How can a binder cover oily side chains without stranding the charges around them? That is the problem at this site on bacterial holo-[acyl-carrier-protein] synthase, where helices mix phenylalanine and isoleucine with lysine, arginine and glutamate, beside a glycine-rich loop.

The target: MILGIGTDILEIKRIKKVFNSEKKLSRIFTEKEIFKSKGKIESLAGYFSSKESFSKALGTGIGEISFKDIEIKNTSLGKPYIKSEKLDKKIKEVFETKNNKVHLSITHSKEYVVTMVIIEGEYK

The starting binder, a nanobody: QVQLQESGGGLVQAGGSLRLSCAASGSVSSFFITGWYRQAPGKQREFVAISIDDLTTYAGSVKGRFTISRDNAKNTVYLQMNSLEPEDTAVYYCNVDIDGVKYWGQGTQVTVSA

This is the structural model for those sequences.
């Protein structure tokens, strides 16, 4: 069953303004995310927006889990996803559930990125 | 060590406004990530607002009514709360991230009467 839904819309140029140094980037993004972005601001905007959508779907926000804990990964075919043991434990704690699954979709135009996260699970 | 002190809570009638403050003391560099959370009795702590430099995000229930801001000269984070509703009644906590370490305040009570 659906436990939470989060959406986010973000103006891409604001990400460029805010994350204008390596120090600021490393506070929000993992080394893998920075490397995968290859300097493309659209990719970083997609990762950041995905973290926001996940935190909204979870309902607890970022303060208890960090932005870096919410790492956007890619399958061998390039599909973005969110999965980690830490996040799974947090989902189970918040919703008192088992067998959780996180769905992520990222899209963008020239100026904006939109993301959606759906958290599924089974009540214990 | 960084110490956070929230203030500005209290009792207010529905439709009213409050401004919460969160003053940081100690060895404080500039804020980068700041936030506000709240916890009503018997409920889990929930997200209210977060700011990363000039990027802000709000919980859907407070968007348009609440505004997070900061005064770097005073090492203080603010939450302006307008059009308060009884459902906003909670203990409000500030949270800051300084050099990758998260600090929490001790909370300030906000009570909104009908």
């Amino acid at each position: 069953m659906i436990l939470g839904i989060g959406t986010d819309i973000l103006e891409i140029k604001r990400i460029k303004k805010v994350f204008n140094s390596e120090k600021k980037l490393s506070r929000i993004f993992t080394e893998k995310e920075i490397f995968k972005s290859k300097g493309k601001i659209e990719s970083l905007a997609g990762y950041f927006s995905s973290k926001e959508s996940f935190s909204k779907a979870l309902g607890t926000g970022i303060g208890e889990i960090s932005f870096k804990d919410i790492e956007i990964k890619n399958t061998s075919l390039g599909k973005p996803y969110i999965k980690s043991e830490k996040l799974d434990k947090k989902i189970k704690e918040v919703f008192e559930t088992k067998n959780n699954k996180v769905h992520l979709s990222i899209t963008h135009s020239k100026e904006y990125v939109v993301t959606m996260v759906i958290i599924e699970g089974e009540y214990k | 060590q960084v110490q956070l002190q929230e203030s500005g809570g209290g009792l207010v009638q529905a439709g009213g406004s409050l401004r919460l403050s969160c003053a940081a003391s100690g060895s404080v560099s500039s804020f980068f990530i700041t936030g506000w959370y709240r916890q009503a009795p018997g409920k889990q702590r929930e997200f209210v607002a977060i700011s990363i430099d000039d990027l802000t995000t709000y919980a859907g229930s407070v968007k348009g009514r609440f505004t997070i801001s900061r005064d770097n000269a005073k090492n203080t984070v603010y939450l302006q709360m307008n059009s308060l509703e009884p459902e906003d009644t909670a203990v409000y906590y500030c949270n800051v991230d300084i050099d990758g370490v998260k600090y929490w305040g001790q909370g300030t009570q906000v009570t909104v009467s009908a």

Every structure and outcome here is a model's prediction, untested by experiment. Residues are numbered sequentially along each chain, not by an antibody scheme. All mutations are in the binder, and each mutant is built on and compared with the best design so far, called the template.

## Mutant 1

Q: In CDR2, I52 lies against the target's F19, I28, F48 and F67, and L55 against its R14, V18 and F48. What do I52V and L55I do?

A: They are predicted to improve binding greatly, and this mutant becomes the template. V52 gives up target F19, while I55 keeps the leucine's partners and adds target L10. The smaller valine may fit the hydrophobic cluster better, though the two effects cannot be separated here.

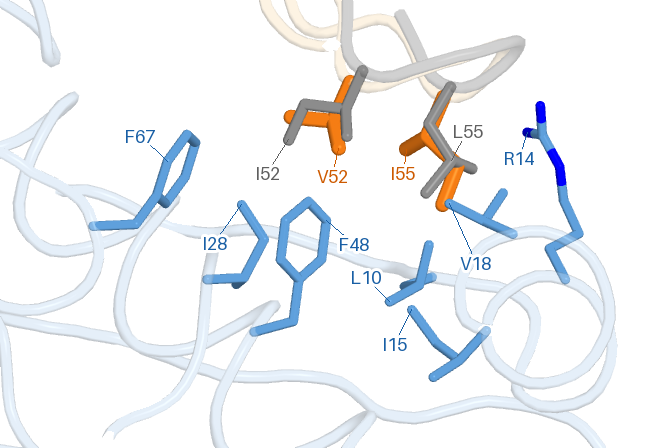
I52V and L55I, with old side chains in gray, new ones in orange, and target residues including L10, I28 and F48 in blue. Only one of the repeated predictions is pictured each time, with dashes for its possible hydrogen bonds; a bond that most other predictions lack is treated as absent in the text.

## Mutant 2

Q: Binder V52 touches target I28, F48 and F67, and binder T57 hydrogen-bonds to target E52. How does V52I with T57Y fare?

A: By the model, it is far less likely to bind. I52 loses target I28, and Y57 rests on target D8, F48 and E52 without the hydrogen bond. Added bulk at either position, or the missing bond, could be responsible.

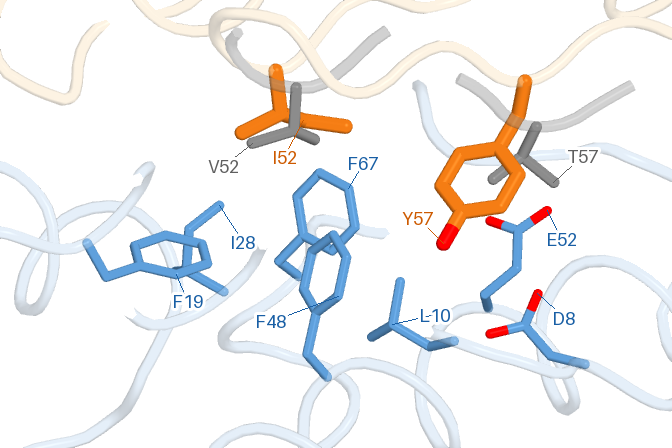
V52I and T57Y with target D8, I28, F48, E52 and F67.

## Mutant 3

Q: In CDR2, I50 contacts target I62, and D53 contacts target V18. What follows from I50H and D53E?

A: Predicted binding improves by a wide margin, and both mutations join the template. H50 keeps target I62, adds F67 and hydrogen-bonds to target E52, while the longer E53 forms a salt bridge with target K24. Histidine plausibly suits a boundary where oily surface meets a carboxylate.

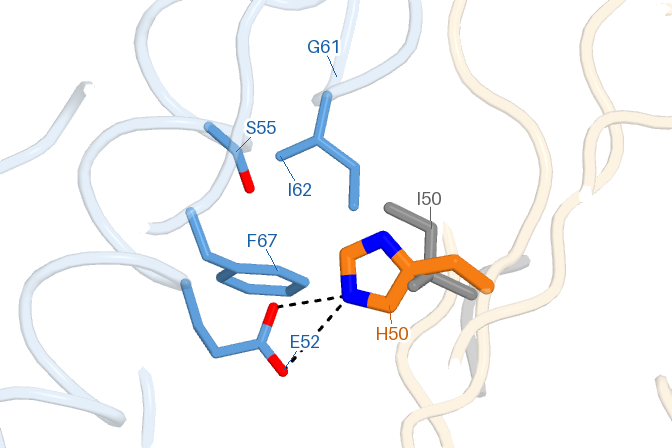
I50H beside target E52, I62 and F67.

## Mutant 4

Q: Binder E53 pairs with target K24, and G100 in CDR3 only grazes target R27. What about E53R with G100W?

A: The pair is predicted to impair binding severely, and the model cannot place the binder with confidence. Arginine might repel target K24, or tryptophan might distort CDR3, but there are no reliable contacts to check.

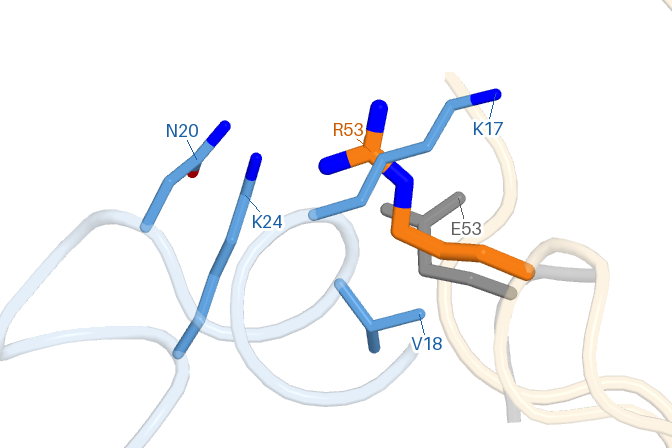
E53R with target K17, V18 and K24.

## Mutant 5

Q: Binder I55 sits against target L10, R14, V18 and F48, while D99 in CDR3 forms a salt bridge with target K23. How do I55D and D99Y change things?

A: Binding becomes much less likely in the model. D55 pairs with target R14, but leaves L10 and F48 and sits near the like charge of target E52. Y99 loses the bridge to target K23. An acid probably suits this largely oily patch poorly, although either mutation may contribute.

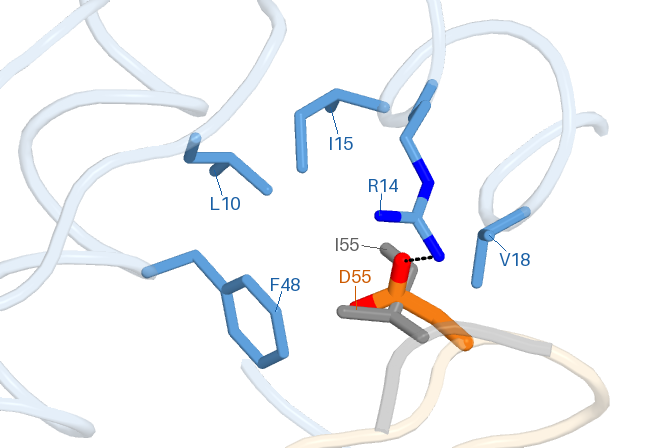
I55D among target L10, R14, V18 and F48.

## Mutant 6

Q: I33 in CDR1 covers target I28 and F67, and binder I55 counts target L10 among its partners. What happens with I33S and I55L?

A: The model predicts a large impairment of binding. S33 makes no lasting contact, L55 loses target L10, and binder Y37 and D97 each lose a backbone hydrogen bond. Serine may be too small and polar to cover the hydrophobic cluster.

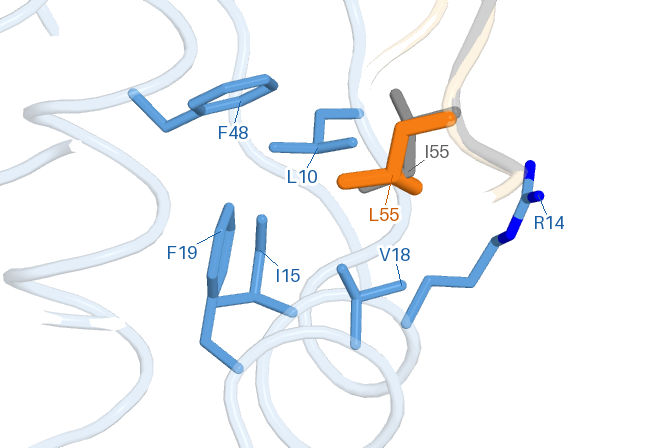
I55L near target L10, R14, V18 and F48.

## Mutant 7

Q: Suppose I55L comes instead with D99E, which lengthens the acid paired with target K23. What is the result?

A: Predicted binding is about the same, and the template stays. L55 again loses target L10, while E99 keeps the salt bridge. Leucine thus seems tolerable, which points to I33S as the likelier cause of the previous loss.

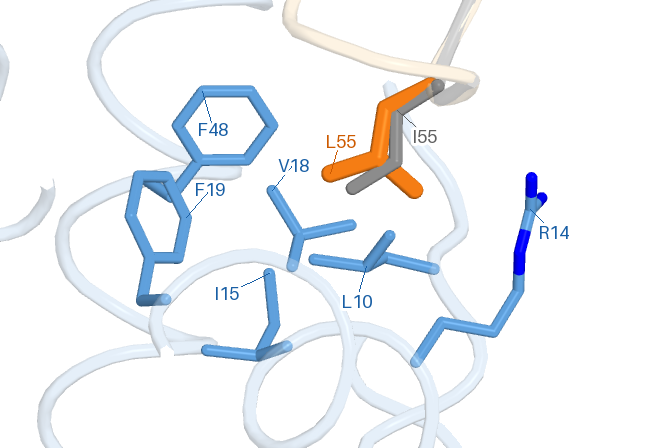
I55L with target L10, V18 and F48.

## Mutant 8

Q: In CDR3, D97 holds target R27 through a salt bridge and a backbone hydrogen bond, and D99 pairs with target K23. What do D97E and D99E do?

A: They leave predicted binding essentially unchanged and are not kept. E97 retains its salt bridge without the hydrogen bond, and E99 leaves target K23. The charge pair with target R27 may matter more than either lost contact.

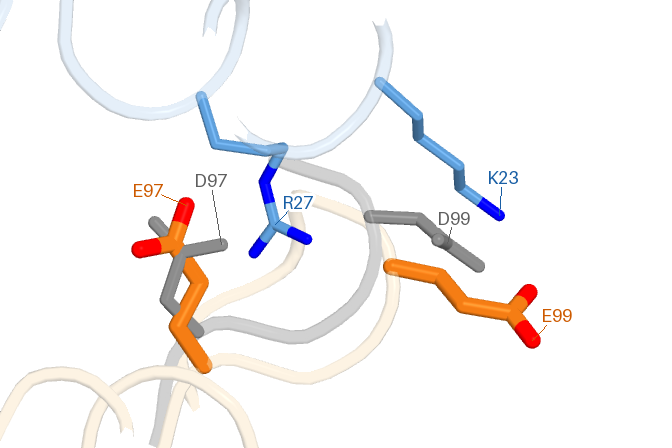
D97E and D99E with target K23 and R27.

## Mutant 9

Q: F32 in CDR1 spans target V18, F19, K24, R27 and I28, and binder V52 now meets target F19, I28, F48 and F67. How does F32Y with V52P fare?

A: It is far less likely to bind, by the model, and no dependable arrangement of the complex emerges. Proline restricts the backbone and removes an amide hydrogen, so it may reshape CDR2, but this is conjecture.

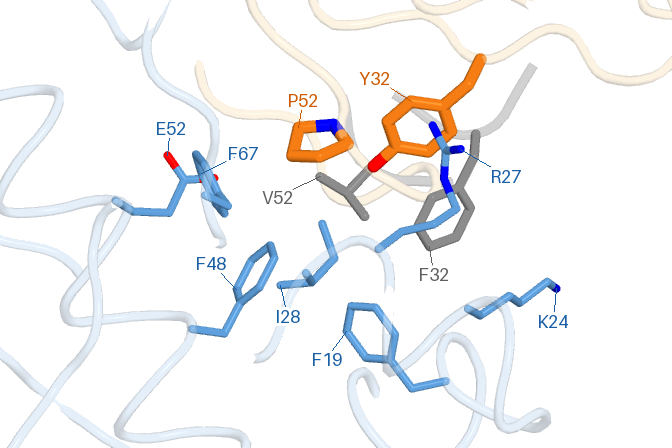
F32Y and V52P with target F19, R27, I28, F48 and F67.

## Mutant 10

Q: Binder H50 and T57 both hydrogen-bond to target E52. What is the effect of H50I and T57Y?

A: They are predicted to impair binding strongly. I50 still touches target I62 and F67, and Y57 hydrogen-bonds to target D8, but both bonds to target E52 disappear. Covering that carboxylate without polar partners is probably costly.

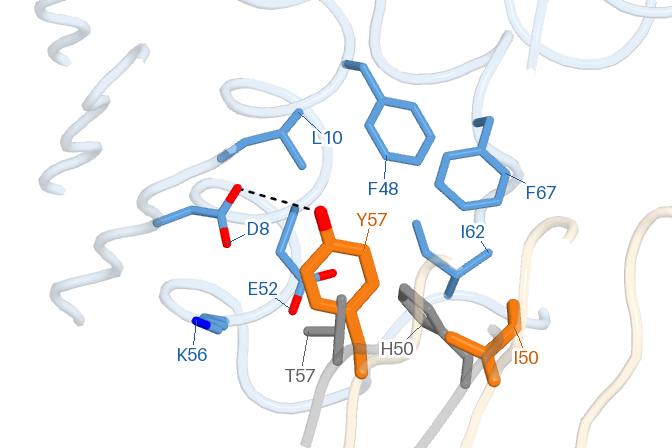
H50I and T57Y around target D8, E52, I62 and F67.

## Mutant 11

Q: Binder E53 reaches target K24, and binder I55 reaches target L10. What if E53D and I55L restore the starting residues?

A: The model sees little difference in binding, so the template stands. Both of those contacts go, while both residues stay on target V18. The salt bridge appears dispensable, suggesting that I50H supplies most of the gain in mutant 3.

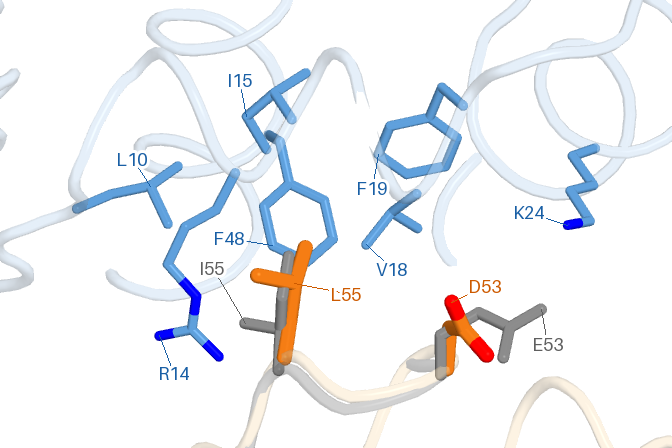
E53D and I55L with target L10, V18 and K24.

## Mutant 12

Q: Binder F32 lies across target V18, F19, K24, R27 and I28, whereas I98 in CDR3 just brushes R27. What comes of F32Y and I98L?

A: Predicted binding holds roughly level, and neither is adopted. Y32 loses target V18 and F19 but keeps the rest, and L98 remains peripheral. Either aromatic ring seems to serve, making V52P the stronger suspect in mutant 9.

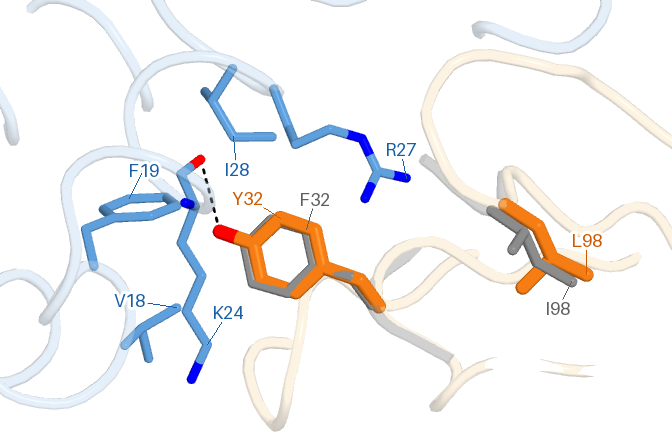
F32Y and I98L with target V18, F19, K24, R27 and I28.

## Mutant 13

Q: Binder I33 rests on target I28 and F67, and binder T57 bonds to target E52. How do I33S and T57Y behave together?

A: The mutant is much less likely to bind, by the model. S33 has no stable partner, and Y57 touches target D8 and E52 without a hydrogen bond to either. Lost oily cover and lost polar pairing may both contribute.

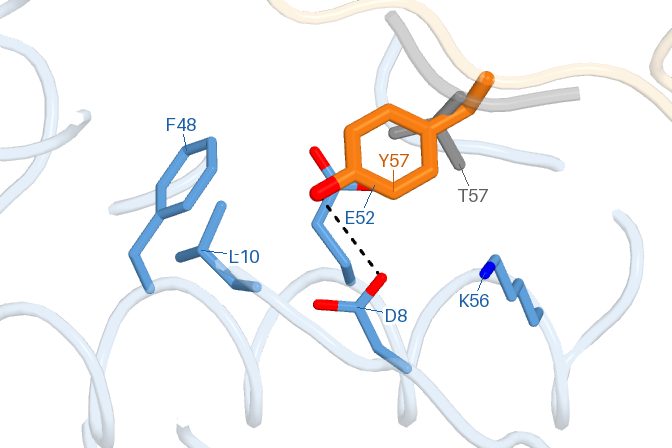
T57Y near target D8, F48 and E52.

## Mutant 14

Q: Binder E53 and D99 form salt bridges with target K24 and K23, respectively. What do E53W and D99Q bring?

A: They are predicted to impair binding. W53 stays on target V18, Q99 hardly reaches target R27, and both bridges vanish. Earlier mutants tolerate losing either bridge while keeping the acids, so the cost may lie in losing both, in reduced negative charge or in tryptophan's bulk.

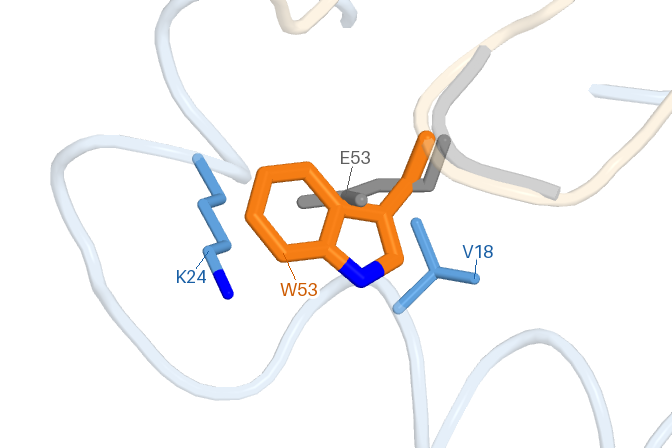
E53W beside target V18 and K24.

## Mutant 15

Q: Binder T57 hydrogen-bonds to target E52, while binder I98 skims target R27. What happens with T57V and I98S?

A: Binding is less likely, by the model. V57 still touches target E52 but cannot bond to it, and S98 stays marginal. Since valine is about the size of threonine, the missing hydroxyl is a plausible cause, though serine could also affect CDR3.

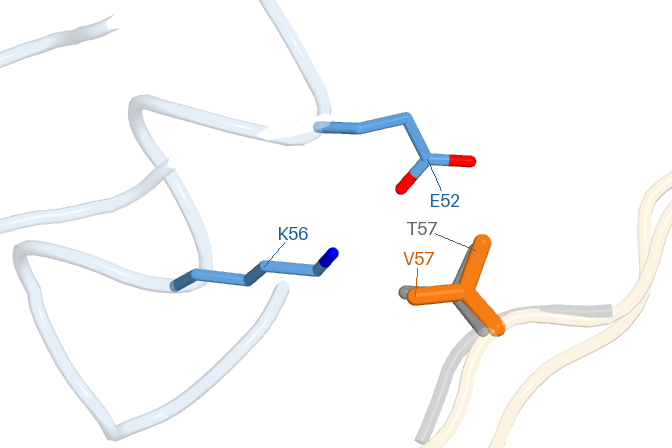
T57V beside target E52 and K56.

## Mutant 16

Q: Binder V52 contacts target F19, I28, F48 and F67, and binder I98 lies at the fringe of target R27. How does V52I with I98K fare?

A: The model predicts impaired binding. Despite being larger, I52 loses target F19 and I28, and K98 makes little contact. Isoleucine may fit the cluster less well, or lysine may be unwelcome near the positive R27 of the target.

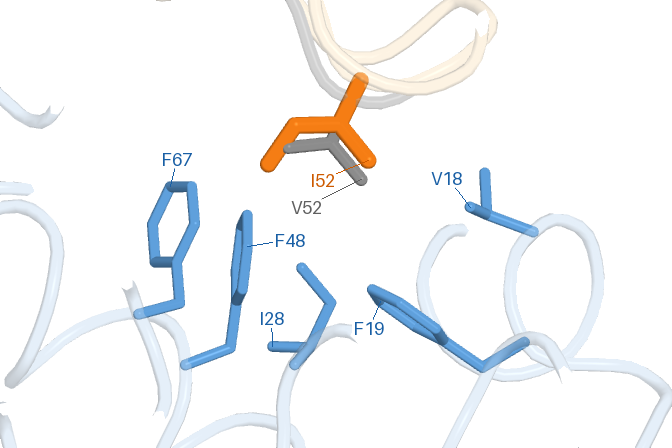
V52I among target F19, I28, F48 and F67.

## Mutant 17

Q: Binder H50 touches target E52, I62 and F67, and binder V52 sits in the neighboring hydrophobic cluster. What about H50L with V52L?

A: A steep fall in predicted binding follows, and the binder's placement becomes uncertain. Leucine cannot supply histidine's hydrogen bond and may crowd the valine's space, but no trustworthy contacts confirm either idea.

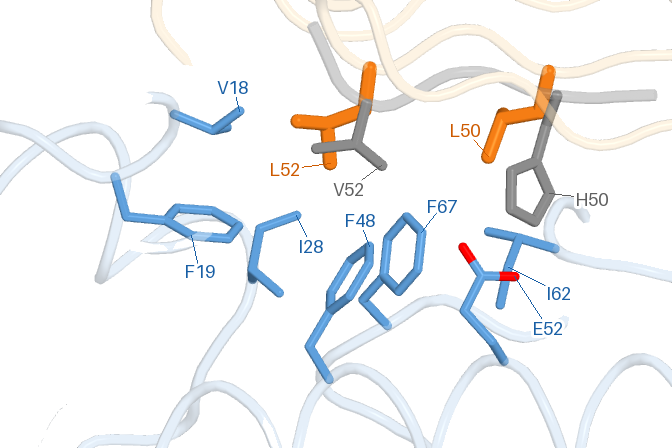
H50L and V52L with target F48, E52, I62 and F67.

## Mutant 18

Q: In CDR3, D97 pairs with target R27, while K102 touches target S66 and bonds to the backbone of target I62. What do D97W and K102Q do?

A: They are predicted to impair binding greatly. W97 leaves target R27 for I62 and S66, and Q102 bonds to the backbone of target G63 instead. Losing the salt bridge is a likely cause, since the tolerated D97E preserves it, but K102Q is not tested alone.

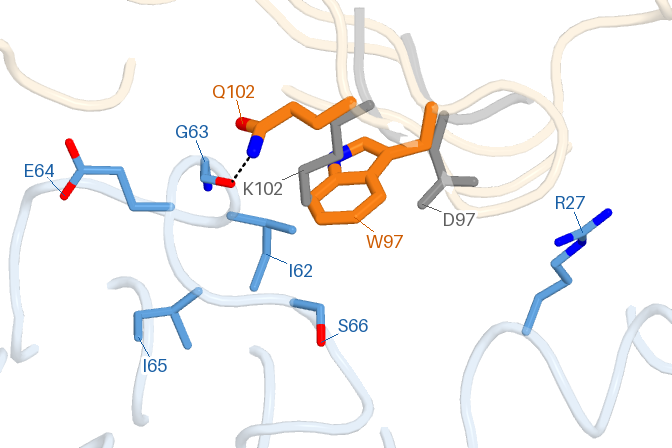
D97W and K102Q with target R27, I62, G63 and S66.

## What the target wants

The best design is mutant 3, which carries I50H, I52V, D53E and L55I and is predicted to be far more likely to bind than the start.

Its sequence: QVQLQESGGGLVQAGGSLRLSCAASGSVSSFFITGWYRQAPGKQREFVAHSVEDITTYAGSVKGRFTISRDNAKNTVYLQMNSLEPEDTAVYYCNVDIDGVKYWGQGTQVTVSA

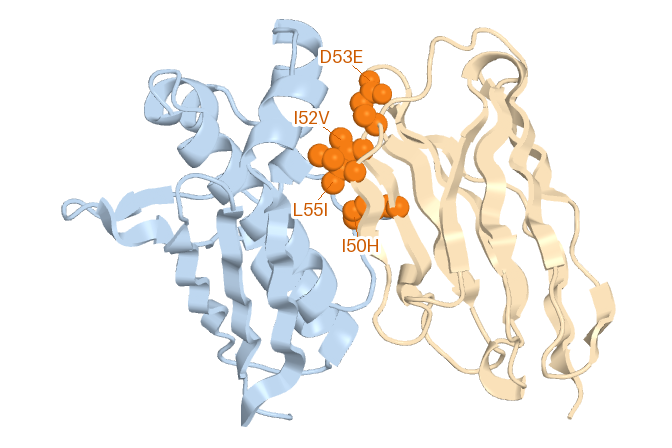
The final complex, with the target in pale blue, the binder in pale orange and side chains that differ from the start as orange spheres.

Because the mutations come in pairs, preferences at single positions are inferences. Over the target's F19, I28, F48 and F67, the predictions favor closely fitted hydrophobic side chains: an aromatic ring at binder position 32, isoleucine at 33, valine at 52, and isoleucine or leucine at 55. Beside target E52 they favor hydrogen-bonding partners, with histidine at binder position 50 and threonine at 57.

Facing the target's K24, R27 and K23, they favor acids at binder positions 53, 97 and 99, where aspartate and glutamate both serve. The binder's framework Y37, F47 and W104 lie along the glycine-rich loop, and its Q44 meets target V94, but no mutant tests them.

The predictions disfavor designs that put serine or aspartate on the oily patch, replace binder V52 with a larger residue or proline, remove hydrogen bonds to target E52, or trade the acids for bulky or positive side chains.